# Side-chain swaps in a nanobody against a polymerase beta nucleotidyltransferase domain

The target was a protein containing a polymerase beta nucleotidyltransferase domain. The site was largely helical, with neighbouring loops, and the binder was a 118-residue nanobody.

Target sequence: MCYTINEIKEKTVPIAREYGVKRMSLFGSYARGNANKESDVDIYIEKGKLKSLIRYYCFVSELEKALDCHVDVVTTGIEDKEFLDTIQSEGVLLYEEQGYGFRE

Starting binder sequence: QVQLQESGGGLVQAGGSLRLSCAASAAASSIKAMGWYRQAPGKERAAAAAAAPGRPPIAADSVKGRFTISRDNAKNTVYLQMNSLKPEDTAVYYCAALIRLRTLEQYWGQGTQVTVSS

A model of the two together, with the target as the first chain:
Amino acid sequence: MCYTINEIKEKTVPIAREYGVKRMSLFGSYARGNANKESDVDIYIEKGKLKSLIRYYCFVSELEKALDCHVDVVTTGIEDKEFLDTIQSEGVLLYEEQGYGFRE
Amino acid sequence: QVQLQESGGGLVQAGGSLRLSCAASAAASSIKAMGWYRQAPGKERAAAAAAAPGRPPIAADSVKGRFTISRDNAKNTVYLQMNSLKPEDTAVYYCAALIRLRTLEQYWGQGTQVTVSS
């Protein structure tokens, strides 16, 4: 299935909110605009509450069900500067938790 | 109020087997996944295995091929079949469940001791 970015947002944002993801961005072929029906959906997240293996496992599963395709999820904590530069240059913001970063 | 009840721990000789059980008191539809963590003496709690409806189960590399997680959907129960046990498997084993009531939260059992003697 080949989605628009808005379709990806509509299908994935409720899941990110439920699972407590801090920030979620699209990268890879969908972000570059050259995805086809065979393309994975590549997602970068800043974890927030997504800190346990069980929660992460369920999160990826929910995304794959919602998009009916394989989803690659990359999380914060990666030391690969080249990858992080790619996210900064081509990433498309899908979701960010409102008020994140403010002290309460 | 969610409760997770573990059972099946104990003392076993190296090479032996044990089967752990964990039953959750929440409705089946609210349980997104269940799994097992373990904490060996002096170490941090680490995931051992997890299962969710409609997905293949996963297991940590250190136990892959020796431990098998399974579910009884009718009883909201997961089992951990532990074979070819080694002394390094000695740990407190904790059941964990990801459950959505109002919000999606992870719940823990009290833990059950598994001791593998050489």

All structures and outcomes here were model predictions, and none was checked by experiment. Residues were numbered sequentially along each chain, not by an antibody scheme. Each trial altered the parent sequence, the best design up to that point, and was compared with it.

## CDR3 and the base of CDR2

Trial 1 made the swap Leu104→Val in CDR3. The leucine lay against target Glu18, Tyr19 and Arg55, and its backbone hydrogen-bonded to that arginine. In this variant the predicted hold on the target was weaker, and no reliable pose emerged. Valine may have been too short to cover the patch.

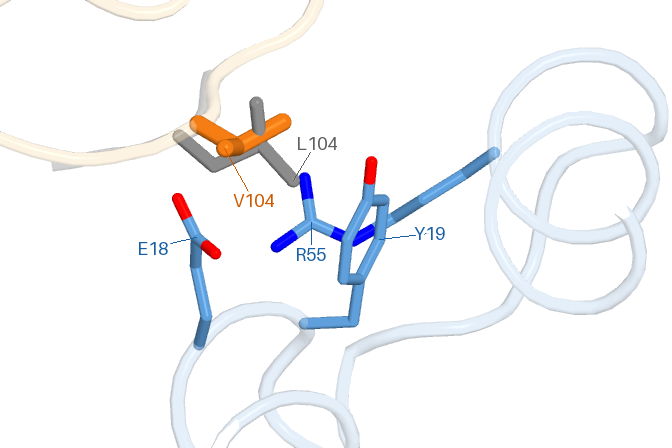
Leu104→Val near target Glu18, Tyr19 and Arg55, with the old side chain gray, the new one orange and target residues blue. Throughout, dashed lines are the polar contacts of just the one model drawn; the text follows the consensus of the predictions, so the two can differ.

Trial 2 introduced Ala50→Arg in CDR2, where the alanine touched target Tyr57. One would expect this variant to bind far more weakly than the parent sequence. Its placement was uncertain, but a long, charged side chain probably suited the nonpolar surface of target Leu53, Ile54 and Tyr57 poorly.

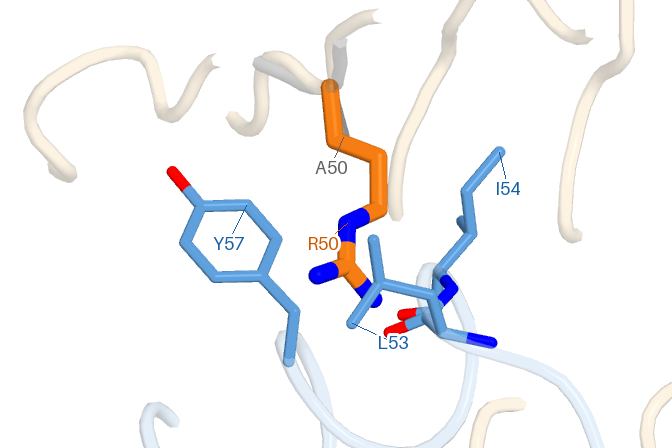
Ala50→Arg laid onto the earlier pose, with target Leu53, Ile54 and Tyr57.

Trial 3 tested Ala96→Leu at a CDR3 position that only grazed target Ile54. Predicted binding dropped steeply, leaving no dependable model of the complex. The light contact may have concealed a space too tight for leucine.

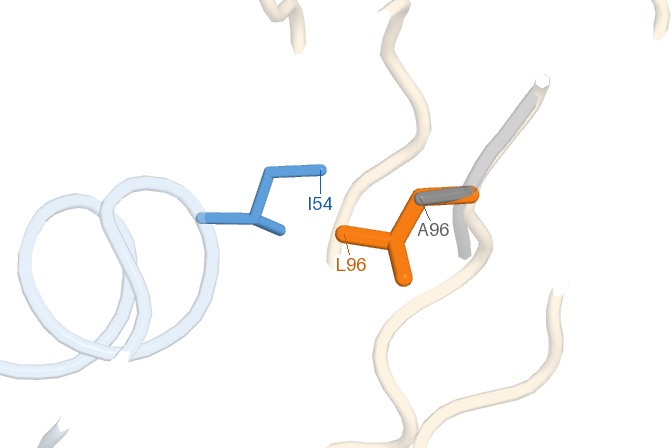
Ala96→Leu laid onto the earlier pose, beside target Ile54.

Trial 4 combined Ala50→Tyr with Leu98→Phe. The alanine met target Tyr57, and the CDR3 leucine rested on target Tyr19, Arg55 and Cys58. This form was predicted to grip much less tightly and could not be docked with confidence. Either ring might have crowded the interface.

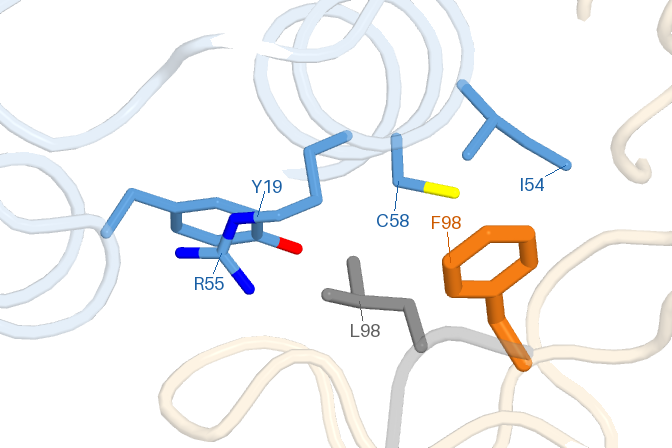
Leu98→Phe among target Tyr19, Ile54, Arg55 and Cys58.

## The CDR2 loop and the flanking loops

Trial 5 made the swap Pro57→Val in CDR2, at a residue that brushed target Tyr57. The modelled hold was essentially unchanged. Valine was equally peripheral, which probably explained the tolerance, although binder Ala50 lost its packing on target Tyr57 and binder Leu104 its packing on target Arg55. The parent sequence was retained.

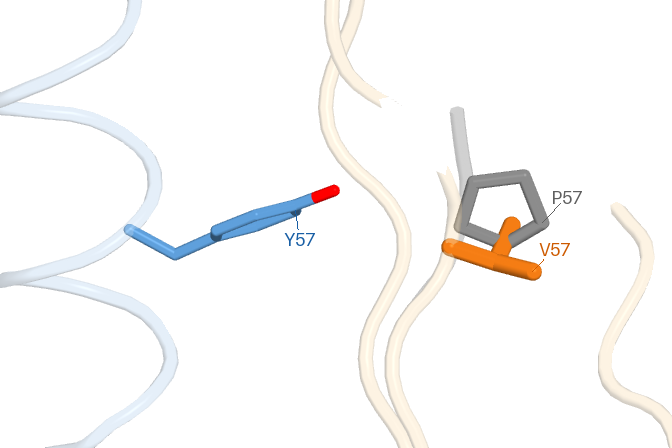
Pro57→Val beside target Tyr57.

Trial 6 introduced Gln106→Tyr in CDR3, where the glutamine hydrogen-bonded to target Ser52. Much weaker binding would be expected of this variant than of the parent sequence. No trustworthy pose was found. A rigid ring may have been unable to reproduce the bond made by the flexible amide.

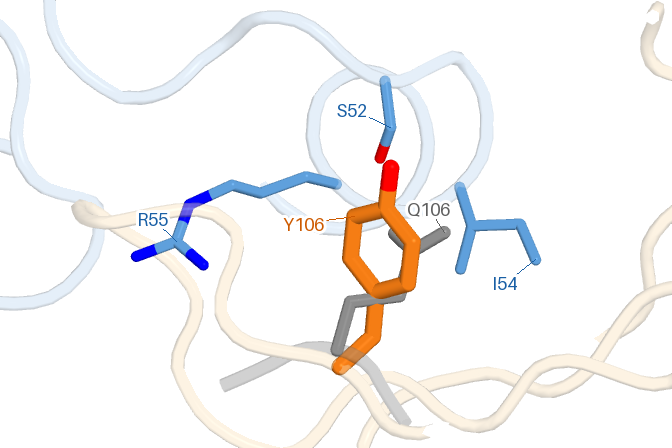
Gln106→Tyr laid onto the earlier pose, with target Ser52, Ile54 and Arg55.

Trial 7 tested Ala50→Ile, again replacing the alanine that touched target Tyr57. Predicted binding went up, and the variant became the parent sequence. Isoleucine reached target Leu53 and Ile54 as well as Tyr57, while binder Ala33 and Gln106 gained packing on target Ile54. A medium-sized aliphatic group apparently filled nonpolar space that alanine left empty and arginine did not suit.

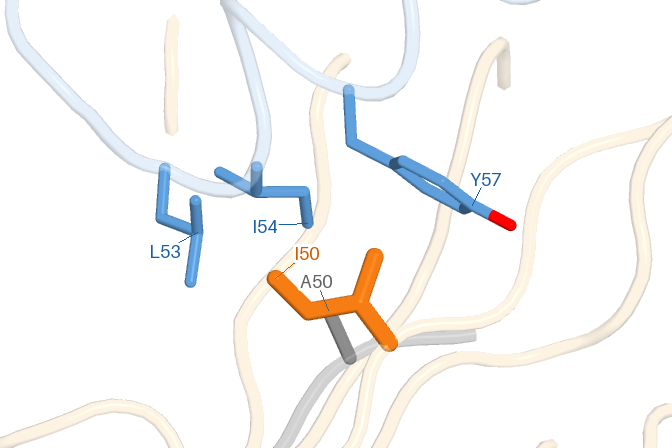
Ala50→Ile with target Leu53, Ile54 and Tyr57.

Trial 8 made the swap Pro53→Tyr in CDR2, where the proline's backbone hydrogen-bonded to target Ser61. The tyrosine form was predicted to grip about as tightly and was not adopted. It only skimmed target Ser61 and Lys65, suggesting that the ring found little surface to bury.

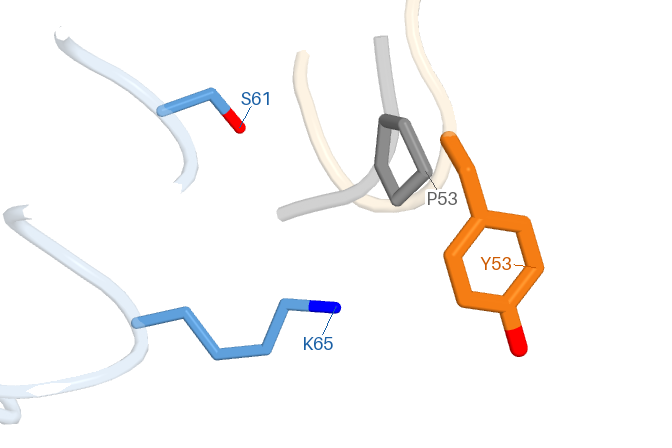
Pro53→Tyr near target Ser61 and Lys65.

Trial 9 paired Pro57→Tyr with Leu104→Gln. The proline made slight contact with target Tyr57; the leucine covered target Glu18, Tyr19 and Arg55. The computed hold was far weaker, with no well-defined pose. A polar amide at binder position 104 may have sacrificed nonpolar packing, but its effect could not be separated from the tyrosine's.

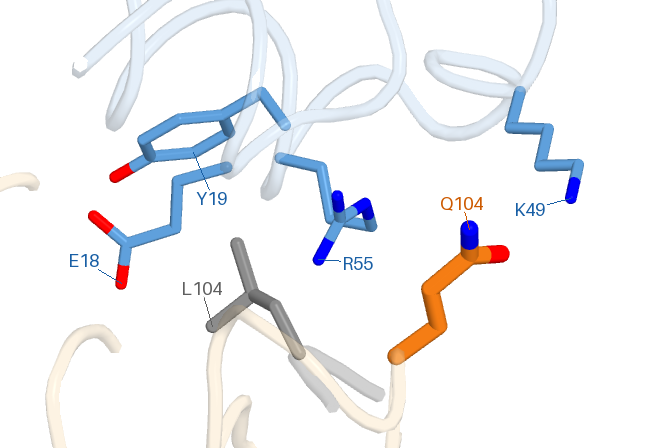
Leu104→Gln with target Glu18, Tyr19, Lys49 and Arg55.

Trial 10 combined Gly35→Leu in CDR1 with Leu104→Ile. The glycine scarcely reached target Ile54, and the leucine still lay on target Glu18, Tyr19 and Arg55. One would expect this variant to bind more weakly than the parent sequence. The binder shifted: its Leu35 packed on target Ile54, and its Ile104 met target Ile54, Arg55 and Cys58, leaving Glu18 and Tyr19. Binder Lys32 also lost a salt bridge to target Glu62. Contacts gained elsewhere apparently did not compensate, and either swap could have caused the movement.

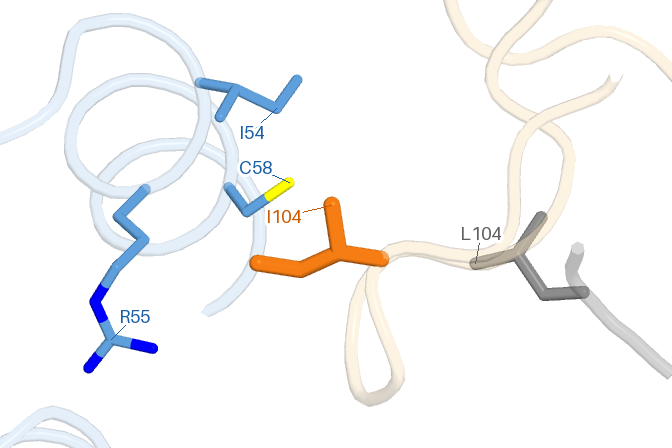
Leu104→Ile with target Ile54, Arg55 and Cys58, the old binder laid onto the new pose.

## Around target Ile54 and Cys58

Trial 11 introduced Ala52→Ile in CDR2, where the alanine sat against target Tyr57. Computed binding rose, and the swap joined Ile50 in the parent sequence. The new side chain extended to target Cys58 while keeping Tyr57. This added burial seemed to outweigh several losses: binder Arg55 stopped packing on target Tyr57, binder Pro56 lost its backbone hydrogen bond to that tyrosine, and binder Ile58 left target Leu53.

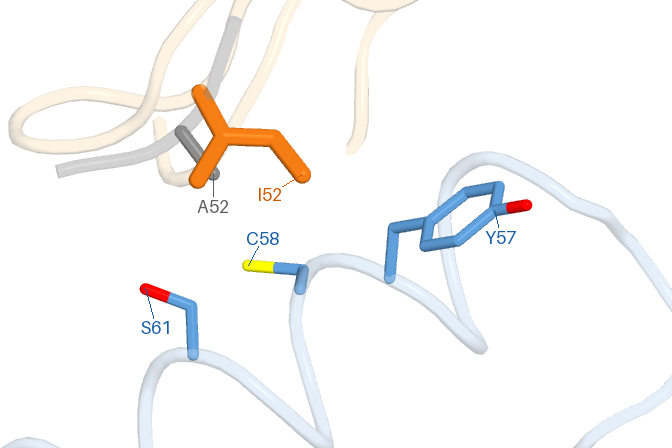
Ala52→Ile with target Tyr57, Cys58 and Ser61.

Trial 12 tested Leu98→Ala, at the leucine that packed on target Tyr19, Arg55 and Cys58. The alanine form was predicted to grip far less tightly, and its position on the target was unresolved. Shortening the side chain probably removed important nonpolar packing.

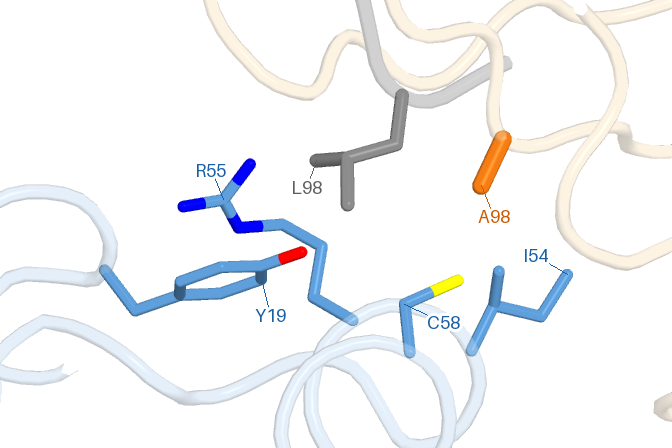
Leu98→Ala among target Tyr19, Ile54, Arg55 and Cys58.

Trial 13 made the swap Ala96→Met, where the alanine still lay at the fringe of target Ile54. The predicted hold was much weaker, again without a credible pose. Since flexible methionine fared as poorly as branched leucine, size was the likelier obstacle than shape.

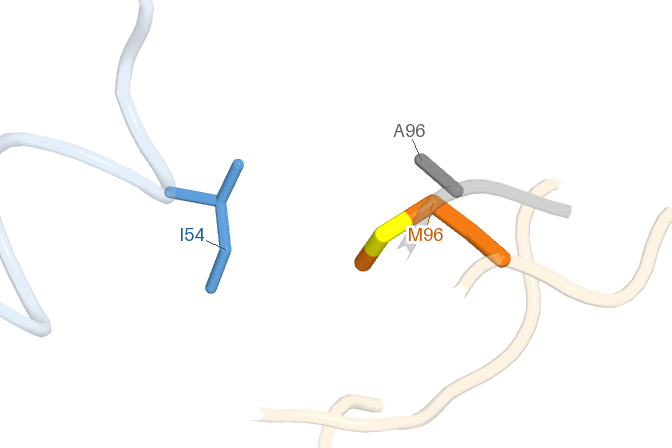
Ala96→Met beside target Ile54.

Trial 14 introduced Ile52→Asn, replacing the residue that spanned target Tyr57 and Cys58. This variant would be expected to bind more weakly than the parent sequence. Asparagine kept only Tyr57. Binder Ile50 packed on target Tyr57, and the earlier contacts of binder Pro56 and Ile58 returned, yet the result suggested that nonpolar contact with target Cys58 mattered more.

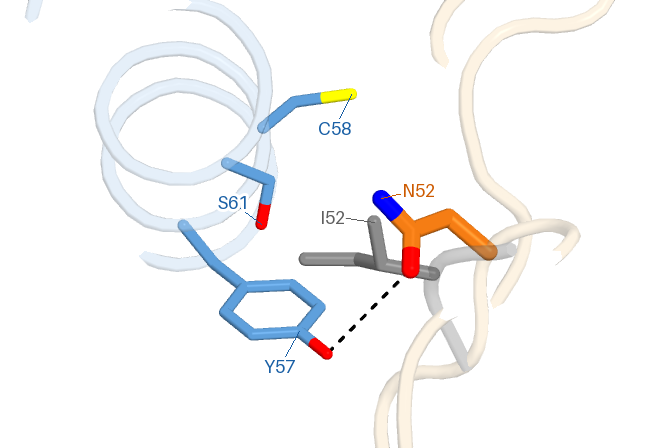
Ile52→Asn with target Tyr57, Cys58 and Ser61.

## CDR2 along the target helix

Trial 15 combined Ile50→Leu with Ile58→Met. In the parent sequence, Ile50 touched target Leu53 and Ile54, and Ile58 touched target Tyr57. Predicted binding increased, and both swaps were carried forward. Leucine contacted all of these target residues, while methionine stayed on Tyr57. Binder Lys32 gained a salt bridge to target Glu18, binder Ile52 reached target Ile54, and the backbone of binder Pro53 bonded to target Ser61. The pair may have seated the loop more closely, but this trial could credit neither swap alone.

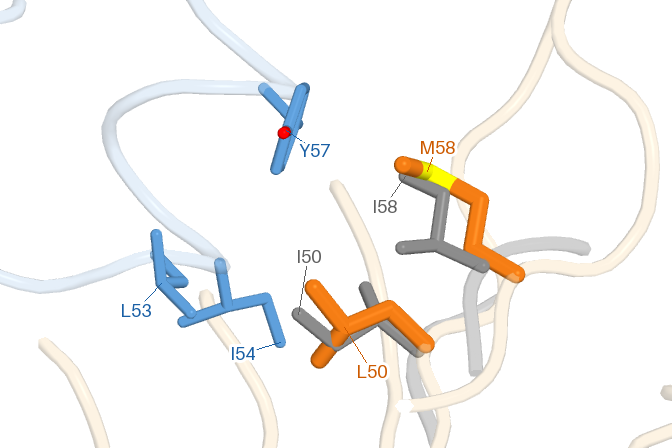
Ile50→Leu and Ile58→Met with target Leu53, Ile54 and Tyr57.

Trial 16 tested Leu50→Ile with Met58 kept, replacing the leucine that lay on target Leu53, Ile54 and Tyr57. The isoleucine form was predicted to grip less tightly. It touched the same residues, and binder Ile52 gained target Ser61, but the contacts just acquired by binder Lys32, Ile52 and Pro53 disappeared. In this background, leucine's branching, farther from the backbone, probably positioned its neighbours better.

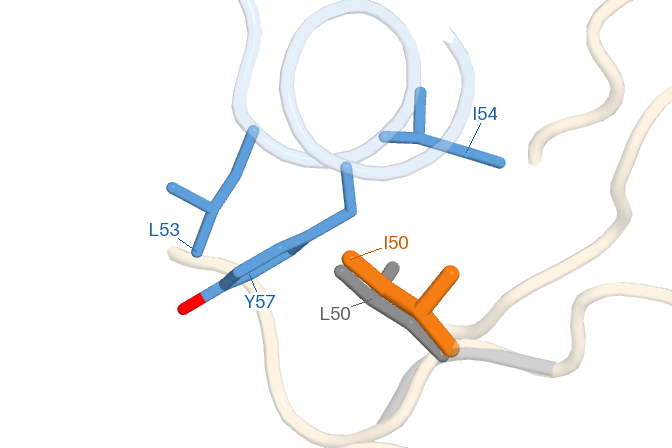
Leu50→Ile with target Leu53, Ile54 and Tyr57.

Trial 17 paired Ile52→Ala with Gly54→Asn. The isoleucine packed on target Ile54, Tyr57 and Cys58, whereas the glycine hardly met target Ser61. The modelled hold was far weaker. Alanine retained only Tyr57, and asparagine found no stable partner. Binder Pro56 and Met58 gained contacts, but salt bridges from binder Lys32 to target Glu18 and from binder Glu105 to target Lys49 were lost. Reduced packing fitted the other results at position 52, although replacing a flexible glycine may also have strained the loop.

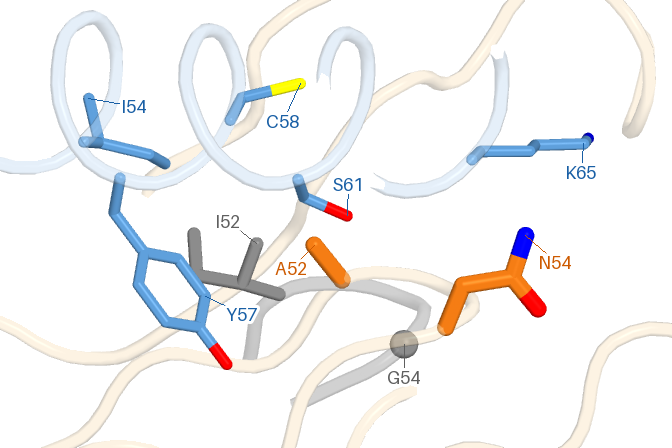
Ile52→Ala and Gly54→Asn with target Ile54, Tyr57, Cys58, Ser61 and Lys65.

## The assembled interface

The best design came from trial 15 and differed from the start by Ala50→Leu, Ala52→Ile and Ile58→Met. It was predicted to bind far better than the starting nanobody, with a confidently modelled interface.

Final binder sequence: QVQLQESGGGLVQAGGSLRLSCAASAAASSIKAMGWYRQAPGKERAAAALAIPGRPPMAADSVKGRFTISRDNAKNTVYLQMNSLKPEDTAVYYCAALIRLRTLEQYWGQGTQVTVSS

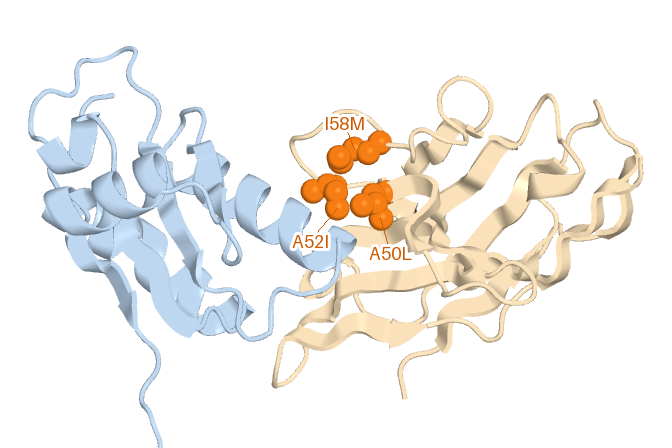
The whole final complex, with the target pale blue, the binder pale orange and side chains that differ from the start as orange spheres.

## What this target wanted from a binder

The predictions favored medium-sized aliphatic side chains over the helical patch of target Leu53, Ile54, Tyr57 and Cys58. The preferred binder residues were leucine at 50 and isoleucine at 52, accompanied by methionine at 58, whose separate contribution remained uncertain. They also favored keeping binder Leu98 against target Arg55 and Cys58, and binder Leu104 against target Glu18, Tyr19 and Arg55; every variant that replaced either fared worse.

Polar contacts bordered this core. The models favored retaining binder Gln106 at target Ser52. They also showed salt bridges, never probed by a direct swap, from binder Lys32 to target Glu18 and Glu62, binder Arg100 to target Glu18, binder Arg55 to target Glu64, and binder Glu105 to target Lys49.

On the binder, the predictions argued against arginine at 50, asparagine or alanine at 52, tyrosine at 106 and larger side chains in place of Ala96. Tyrosine at 53 and valine at 57 were tolerated but brought no predicted gain.